Sequence changes in an antibody Fv designed against a bacterial CRM domain-containing protein

The starting design is an antibody Fv modelled against a bacterial CRM domain-containing protein, where it sits across helices and neighbouring loops, with the heavy chain making most of the contact. All structures and outcomes here are computational predictions, not measurements.

Target sequence: MATEKKVHKYSEVLTSEQKAKLKGLAHHLKPVVQVGSQGFSETVGKEIALALEKHELIKIQLPGNSDADAKKSQEKELNDILPVHSHLVGRIGRSVILYFEKEPGDAKITLKSL

Starting design: VH: QVQLQHSGGGLEQPGGSLRISCAASGFSFDPYRFSWVRQAPGKGLQWVSTIEQFKKKAHYADSVRGRFTVSRDTSKNMVYLQMNSLRVEDTALYYCVKAGKRGDFWGQGTLVTVSS VL: DIQMTQSPATLSVSPGETVTLSCRASQSIESSLAWYRHKAGQAPMILVSGASVLASGAPARFSGSGYGTEFTLTITSLQSEDFAVYYCLQYYDYPYTFGQGTKVEVK

Structure prediction before any mutation:
């Protein structure tokens, strides 16, 4: 009887190829969370995390800002509230694409299948 | 502001049981992984157990597997470590640790002493 | 189990110095390595994760590098709060394991 159990090795960082493929998959998605002027409240953070667990690949809408420093700050704050195995895939204007890596047995979208 | 508050430590005899707990404030509990890490007197840090985000899957160090059980109660924002069949070598300061993408947060620790 | 070995065991240095701490894994852990500072009487604080990513809230004077089996933490311009014990942790595979620690103490 085989008793070996293999633990799935989650990605620390997505490759550029993986990001490009995920962006393609996300192209037609509508934002599932709108982040208001209050930013990343506890409630918003929970909504994002639950949407990631449910859908794995989501789009969220951030408050509009063309200032590069403000955009960096928003992305840093977002990364601070994301659960482990979550990834910021990319940003197009106010839309941000997020991916949550699940174990292959649970995943609808696996990085190996990209 | 994120805070983790410990409770339930104390003195127990070998073979006894204790439950220690960690209360979360400043964030919703469900989406985060939690770990227990301990430090015995004069020793370094030792990972004890992890309860995974969302799915409640748990992992244990070999030295505690079968004796310790990690769990969470999302309605109370609590993580628990049930420690059974305690041994003298389980004496340590126990920390709960909330994991996140860009960092983790540690409670202040609770002391568990096992001696006859 | 993956063994983590830290060196040196102890460093005696003056404030303002730059130091480098080392951590070696017994097998490849890729970049799944974190660094912690543990000051007496306080909870450990994460400094770096993913081998090289500065943790939120960690001072910029900390930087990590490495991949595979060999990792370093560099602290530039040591401050008084940096005299502490430093741990590396691998989270590549269960059981997660810490190194035995490096004590950084004032000369």
């Amino acid at each position: 009887m085989a008793t070996e159990k293999k633990v799935h090795k989650y990605s620390e960082v997505l490759t550029s190829e993986q990001k490009a493929k995920l962006k393609g998959l996300a192209h037609h998605l509508k934002p599932v969370v709108q982040v208001g002027s209050q930013g990343f409240s506890e409630t918003v953070g929970k909504e994002i995390a639950l949407a990631l667990e449910k859908h794995e690949l989501i789009k969220i809408q951030l408050p509009g800002n063309s200032d590069a420093d403000a955009k960096k700050s928003q992305e840093k704050e977002l990364n601070d509230i994301l659960p482990v195995h979550s990834h910021l895939v990319g940003r197009i204007g106010r839309s941000v694409i997020l991916y949550f890596e699940k174990e292959p047995g649970d995943a609808k979208i696996t990085l190996k299948s990209l | 502001q994120v805070q983790l508050q410990h409770s339930g430590g104390g003195l127990e005899q070998p073979g006894g049981s204790l439950r220690i707990s960690c209360a979360a404030s400043g964030f919703s509990f469900d989406p985060y992984r939690f770990s227990w890490v301990r430090q015995a007197p004069g020793k370094g840090l030792q990972w004890v157990s992890t309860i995974e985000q969302f799915k409640k899957k748990a992992h244990y160090a070999d030295s505690v597997r079968g004796r310790f059980t990690v769990s969470r109660d999302t309605s109370k924002n609590m993580v628990y470590l049930q420690m059974n069949s305690l041994r003298v070598e389980d004496t340590a300061l126990y920390y709960c640790v909330k994991a996140g993408k860009r960092g983790d947060f540690w409670g202040q620790g609770t002391l568990v002493t096992v001696s006859s | 189990d993956i063994q983590m070995t830290q060196s040196p065991a102890t460093l005696s240095v003056s404030p303002g110095e730059t130091v480098t701490l080392s951590c070696r894994a017994s097998q490849s852990i890729e970049s799944s390595l974190a660094w912690y500072r543990h000051k007496a009487g306080q909870a450990p604080m994460i400094l770096v994760s993913g081998a090289s990513v500065l943790a939120s809230g960690a001072p910029a004077r900390f930087s990590g590098s490495g991949y595979g089996t060999e990792f370093t933490l560099t602290i530039t311009s040591l401050q008084s709060e940096d005299f502490a014990v430093y741990y590396c942790l691998q989270y590549y595979d269960y059981p997660y394991t810490f190194g035995q620690g490096t004590k950084v103490e004032v000369k």

Binder residues carry H: for the heavy chain or L: for the light chain, and residues without a prefix belong to the target. Numbering is sequential along each chain.

H:P31 rests on A49, and H:F54 lies against A49, L50, E53 and F100. H:Y32, H:R33, H:Q53 and H:K101 make hydrogen bonds along the stretch from I81 to S86, mostly to its backbone. From the light chain, L:S56 hydrogen-bonds to D80 and L:Y91 to E12. Each mutant is compared with the parent sequence, meaning the best design so far.

The first mutant combines H:G103S and L:S31A, and its predicted hold on the target is tighter. In CDR-H3, a glycine with no stable contact becomes a serine that hydrogen-bonds to the D80 backbone, while L:31 only grazes E12 in either form. Elsewhere, H:R102 gains a salt bridge to E12, H:S28 bonds to K46 and H:R33 meets V84, though H:Y32 leaves P83. The new serine seems the likelier contributor, but neither change is tested alone. Both are carried forward.

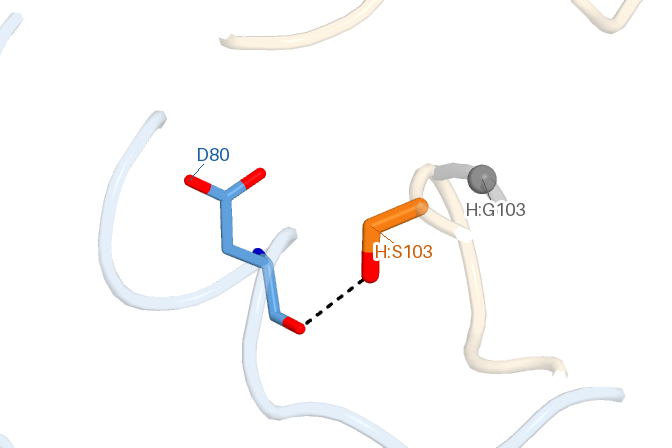
H:G103S beside D80, with the old side chain gray, the new one orange and target residues blue. Only one of the repeated predictions is pictured each time, with dashes for its possible hydrogen bonds; the text follows the consensus of the predictions, so the two can differ.

What H:F54I does to predicted binding is weaken it. The CDR-H2 phenylalanine spans A49, E53 and F100, whereas isoleucine keeps F100 and meets K102 but loses the helix residues. A flat ring probably bridges this surface better than a shorter, branched side chain. H:F54 stays.

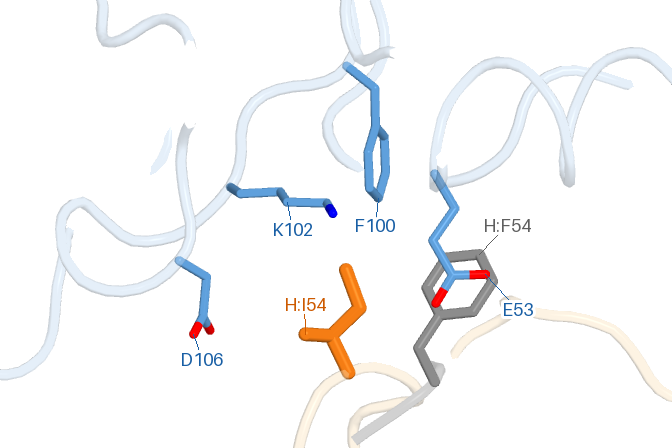
H:F54I near E53, F100, K102 and D106, with the old binder laid onto the new pose.

Should H:Y32N and H:R102S be adopted, the target is expected to be held far more weakly. In the parent sequence, H:Y32 brushes E42 and I81, while H:R102 pairs with E12 and leans on N79. The mutant cannot be placed reliably on the target, so there are no new contacts to explain the loss or divide the blame. Both changes are dropped.

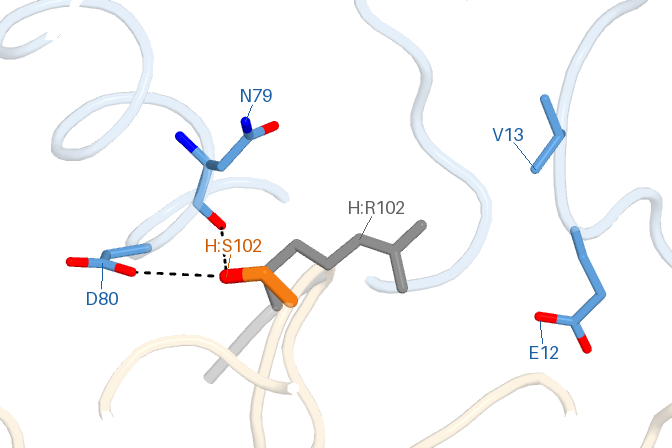
H:R102S with E12, V13, N79 and D80.

The L:G50S mutant's affinity is estimated to be lower than that of the parent sequence. This CDR-L2 glycine hardly reaches E12, while serine presses against it and forms a hydrogen bond. H:Q53 also gains contact with F100, but the H:R102 salt bridge to E12 and the H:S28 bond to K46 disappear. A side chain here may disturb the fit around E12 by more than its new bond repays, and the glycine is kept.

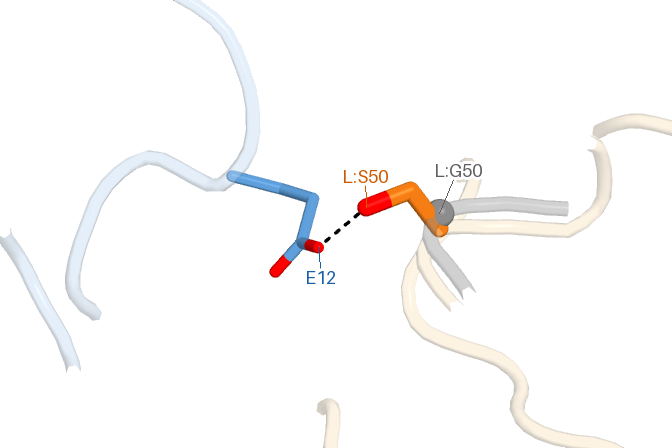
L:G50S next to E12.

In summary, H:P31V is a predicted improvement. The CDR-H1 proline touches A49, and valine extends that contact to L50, although H:S28 loses its bond to K46. A compact hydrophobic side chain plausibly suits this nonpolar patch of helix, and removing proline may also relax the loop. Because the change comes alone, it earns the credit, and it joins the parent sequence.

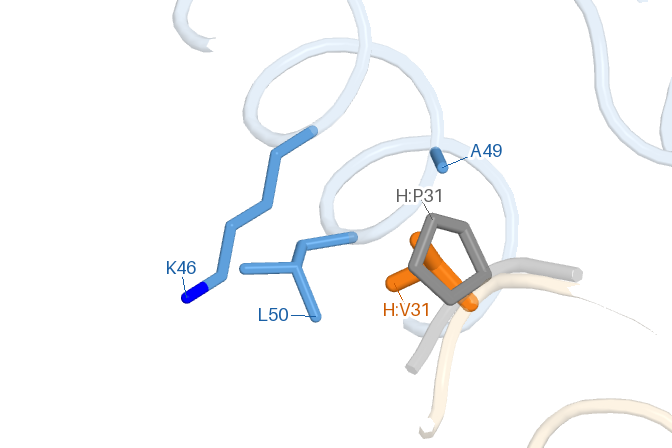
H:P31V with K46, A49 and L50.

My read of the prediction for H:F27Y with H:V31M is a probable loss in affinity. Tyrosine keeps the phenylalanine's contact with E42 and adds K46, while methionine covers A49 and L50 just as valine does. The contacts do not explain the loss. A long, flexible methionine may cost more to hold still, but the tyrosine could also be responsible. Neither is kept.

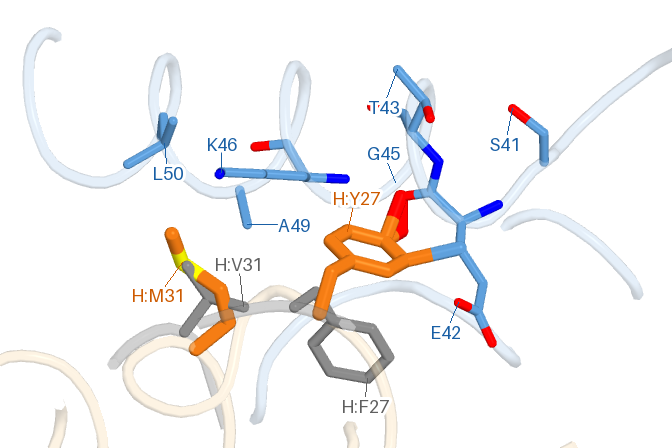
H:F27Y and H:V31M near E42, K46, A49 and L50.

With H:R33Y and L:L54F, the modelled hold is neither tighter nor looser. Tyrosine keeps the arginine's contact with V84 and adds packing and a hydrogen bond to H85, while L:54 gives up a faint touch on K76. H:Q53 settles against V84 and H:F54 against P83, but the salt bridges from H:K57 to E103 and H:R102 to E12 are lost. Gains and losses may cancel, and the parent sequence stands.

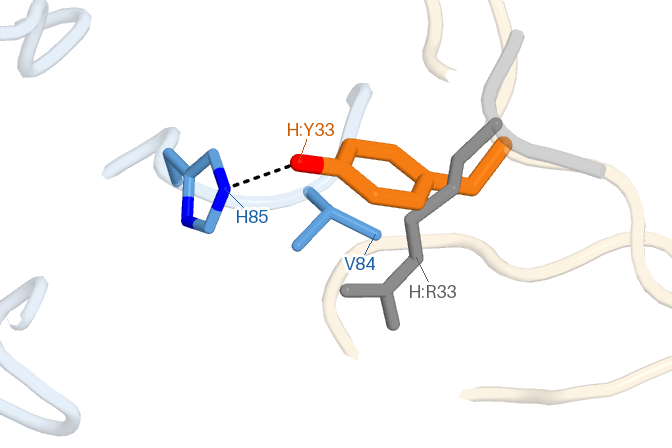
H:R33Y beside V84 and H85.

What H:R102K and L:Y94I do to predicted binding is leave it about as it is. Lysine still lies against N79 but lacks the salt bridge to E12, and isoleucine loses the tyrosine's contact with V7. H:K101 gains a bond to the E12 backbone as H:S103 loses its bond to D80. The salt bridge therefore looks dispensable, a reminder that exposed charge pairs compete with water. Neither change is adopted.

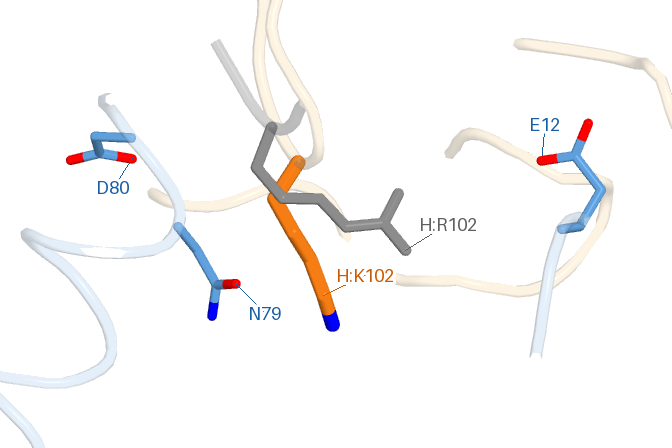
H:R102K with E12, N79 and D80.

Should H:F54L and L:Y92F be adopted, the target is predicted to be held more weakly. Leucine reaches E53 and F100 but not A49, while either ring at L:92 rests on K9. The pairing prevents firm blame, yet the result echoes H:F54I, where a nonaromatic replacement also loses A49. The parent sequence is unchanged.

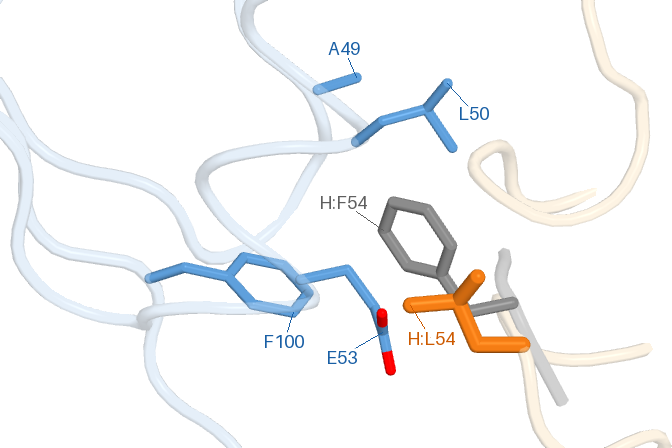
H:F54L with A49, L50, E53 and F100.

The affinity of the H:V31F mutant is estimated to fall below that of the parent sequence. Phenylalanine retains A49 and L50 and also reaches K46, so it touches more of the target and still does worse. One inference is that the ring is too bulky to sit comfortably against this helix. Valine stays.

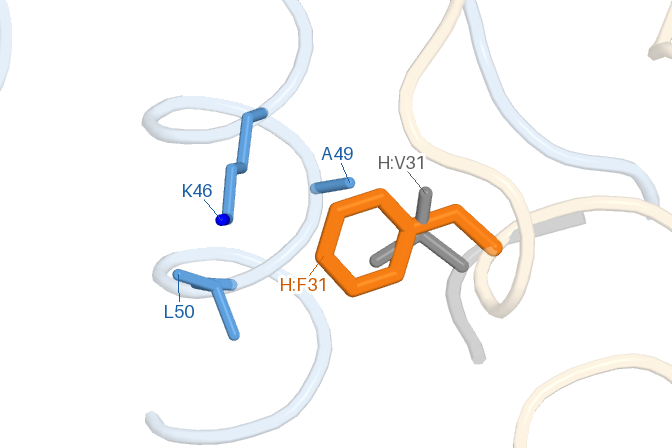
H:V31F beside K46, A49 and L50.

Taken together, H:K101F and L:G50T are a large predicted setback. The lysine lies against L82 and S86, bonding backbone to backbone with L82 and also to the S86 backbone, and the glycine just skims E12. No dependable pose emerges for the mutant, so its contacts cannot be read. The earlier L:G50S result casts suspicion on threonine without clearing phenylalanine, and both are discarded.

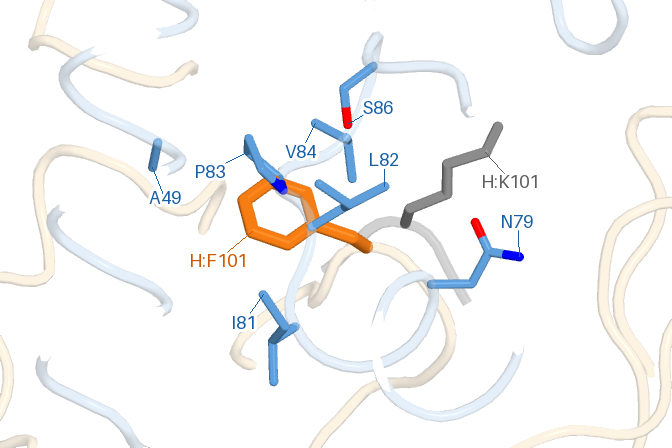
H:K101F near I81, L82, P83, V84 and S86, with the mutant laid onto the earlier design's pose.

For H:S28E with H:V31Y, I read the prediction as a probable loss in affinity. Glutamate rests against K46, which serine only grazes, but forms no salt bridge. Tyrosine keeps A49 and trades L50 for K46. This fits the idea that large residues suit H:31 poorly, although the glutamate's share is unknown. Neither change goes forward.

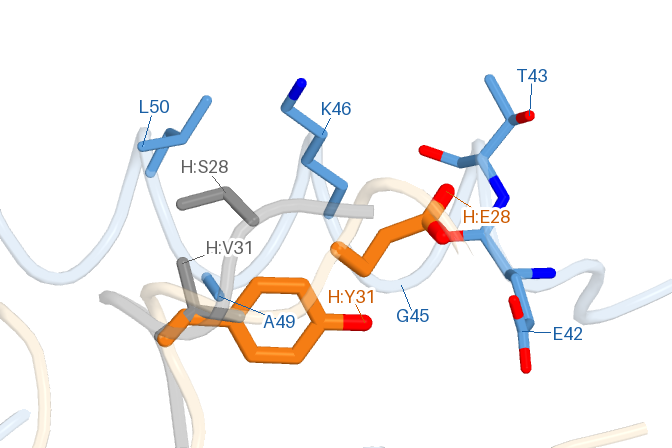
H:S28E and H:V31Y near E42, K46, A49 and L50.

The next changes are L:G50L and L:S56A, and the computed hold is much looser. Leucine pushes up against E12, which loses both its salt bridge with H:R102 and its hydrogen bond with L:Y91. Alanine, lacking a hydroxyl, gives up the bond to D80 and only brushes it and K76. Crowding at E12 and the missing polar contact may both matter, and the mutant is set aside.

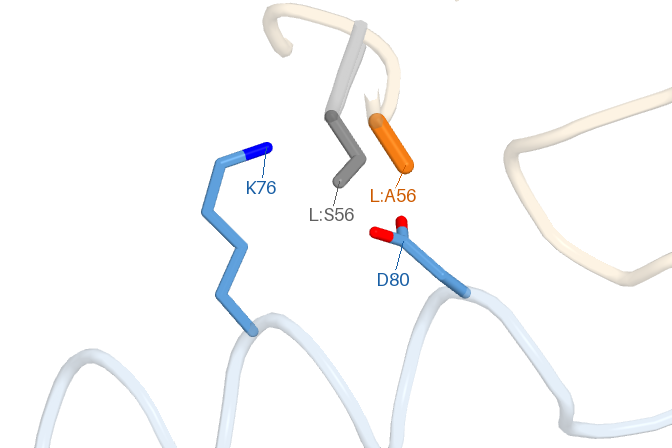
L:S56A with K76 and D80.

What L:Y91K and L:D93E do to modelled binding is leave it roughly unchanged. In CDR-L3, the tyrosine's packing and hydrogen bond with E12 vanish, as does the aspartate's contact with K9, and neither replacement finds a lasting partner. The H:K57 salt bridge to E103 goes too. These contacts apparently contribute little, but with no gain the parent sequence stands.

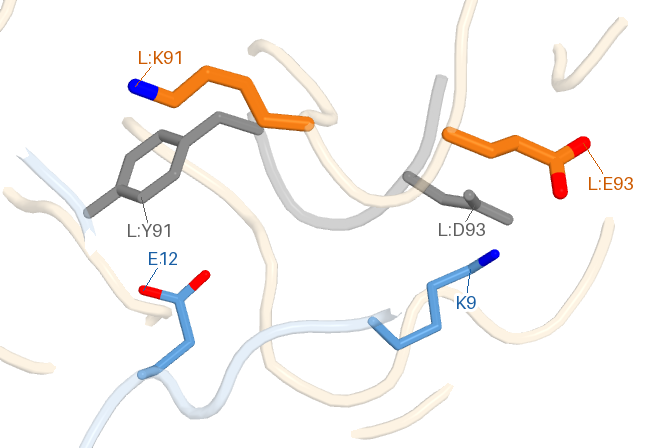
L:Y91K and L:D93E beside K9 and E12.

Should L:Y91R and L:Y92K be adopted, a weaker hold is expected. Arginine loses the tyrosine's contacts with E12 despite its complementary charge, and lysine scarcely reaches K9, where the ring had rested. H:S28 gains a backbone hydrogen bond to E42. Since the previous mutant tolerates losing L:Y91, the cost may come from removing the L:92 ring or gathering positive charge near K9. Both changes are dropped.

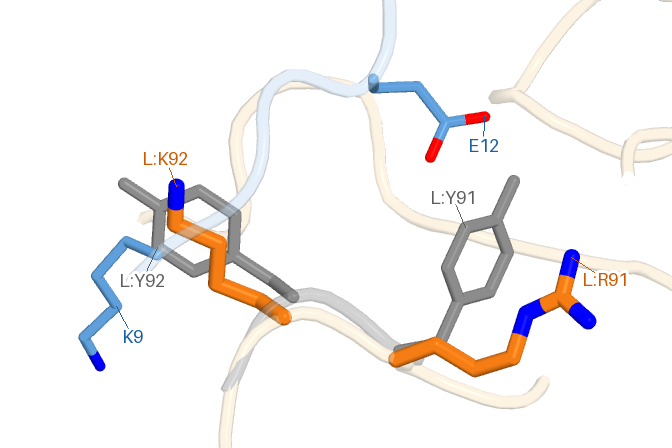
L:Y91R and L:Y92K beside K9 and E12.

The mutant carrying H:S28A and H:K101P has an estimated affinity higher than that of the parent sequence. Alanine gives up a slight touch on K46. Proline stays against L82 but loses the lysine's hydrogen bonds and its contact with S86. Around them, H:F29 meets K46, H:F54 meets P83 and H:K98 bonds to the D80 backbone, while the H:K57 and H:R102 salt bridges and the packing of H:R102 against N79 are lost. Proline restricts the backbone and may hold CDR-H3 in a favorable shape, though its effect cannot be separated from the alanine's. Both are kept.

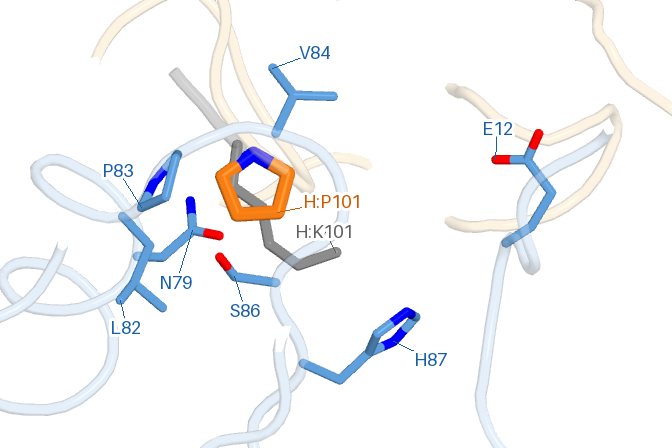
H:K101P near N79, L82, P83, V84 and S86.

This mutant is the best design overall, carrying H:S28A, H:P31V, H:K101P, H:G103S and L:S31A. It is predicted to bind far better than the starting design, and its interface is modelled with confidence.

Final design: VH: QVQLQHSGGGLEQPGGSLRISCAASGFAFDVYRFSWVRQAPGKGLQWVSTIEQFKKKAHYADSVRGRFTVSRDTSKNMVYLQMNSLRVEDTALYYCVKAGPRSDFWGQGTLVTVSS VL: DIQMTQSPATLSVSPGETVTLSCRASQSIEASLAWYRHKAGQAPMILVSGASVLASGAPARFSGSGYGTEFTLTITSLQSEDFAVYYCLQYYDYPYTFGQGTKVEVK

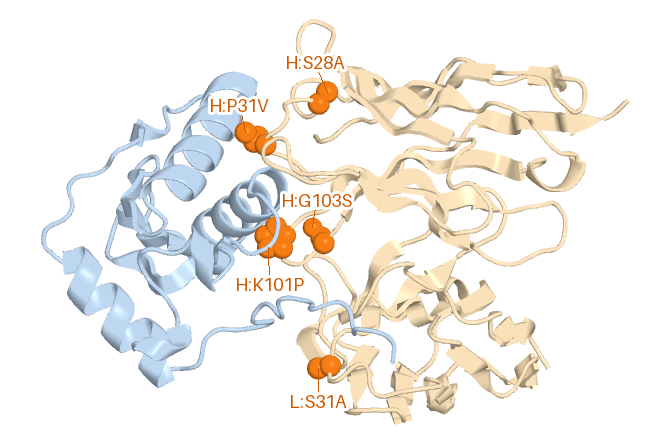
The final complex, with the target pale blue, the binder pale orange and side chains that differ from the start as orange spheres.

The predictions favor a binder whose heavy chain covers both the helix around A49 and L50 and the stretch from N79 to H85. On the helix, they favor a compact hydrophobic valine at H:31 and a phenylalanine at H:54 that reaches across to F100. Along the other stretch, H:Y32, H:Q53 and H:K98 bond to the target's backbone. A small polar serine at H:103, which ends up bonded to N79, and a proline at H:101 against L82 also appear suitable, though each arrives with a second change. In the light chain, the predictions favor glycine at L:50 and possibly a ring at L:92 against K9.

The changes to avoid are larger residues at H:31, aliphatic replacements at H:54, added bulk at L:50, and shrinking H:Y32 and H:R102 together. The salt bridges to E12 and E103 appear expendable, and an extra contact is no guarantee of a predicted gain. This target seems to reward side chains of fitting size and shape more than added charge or reach.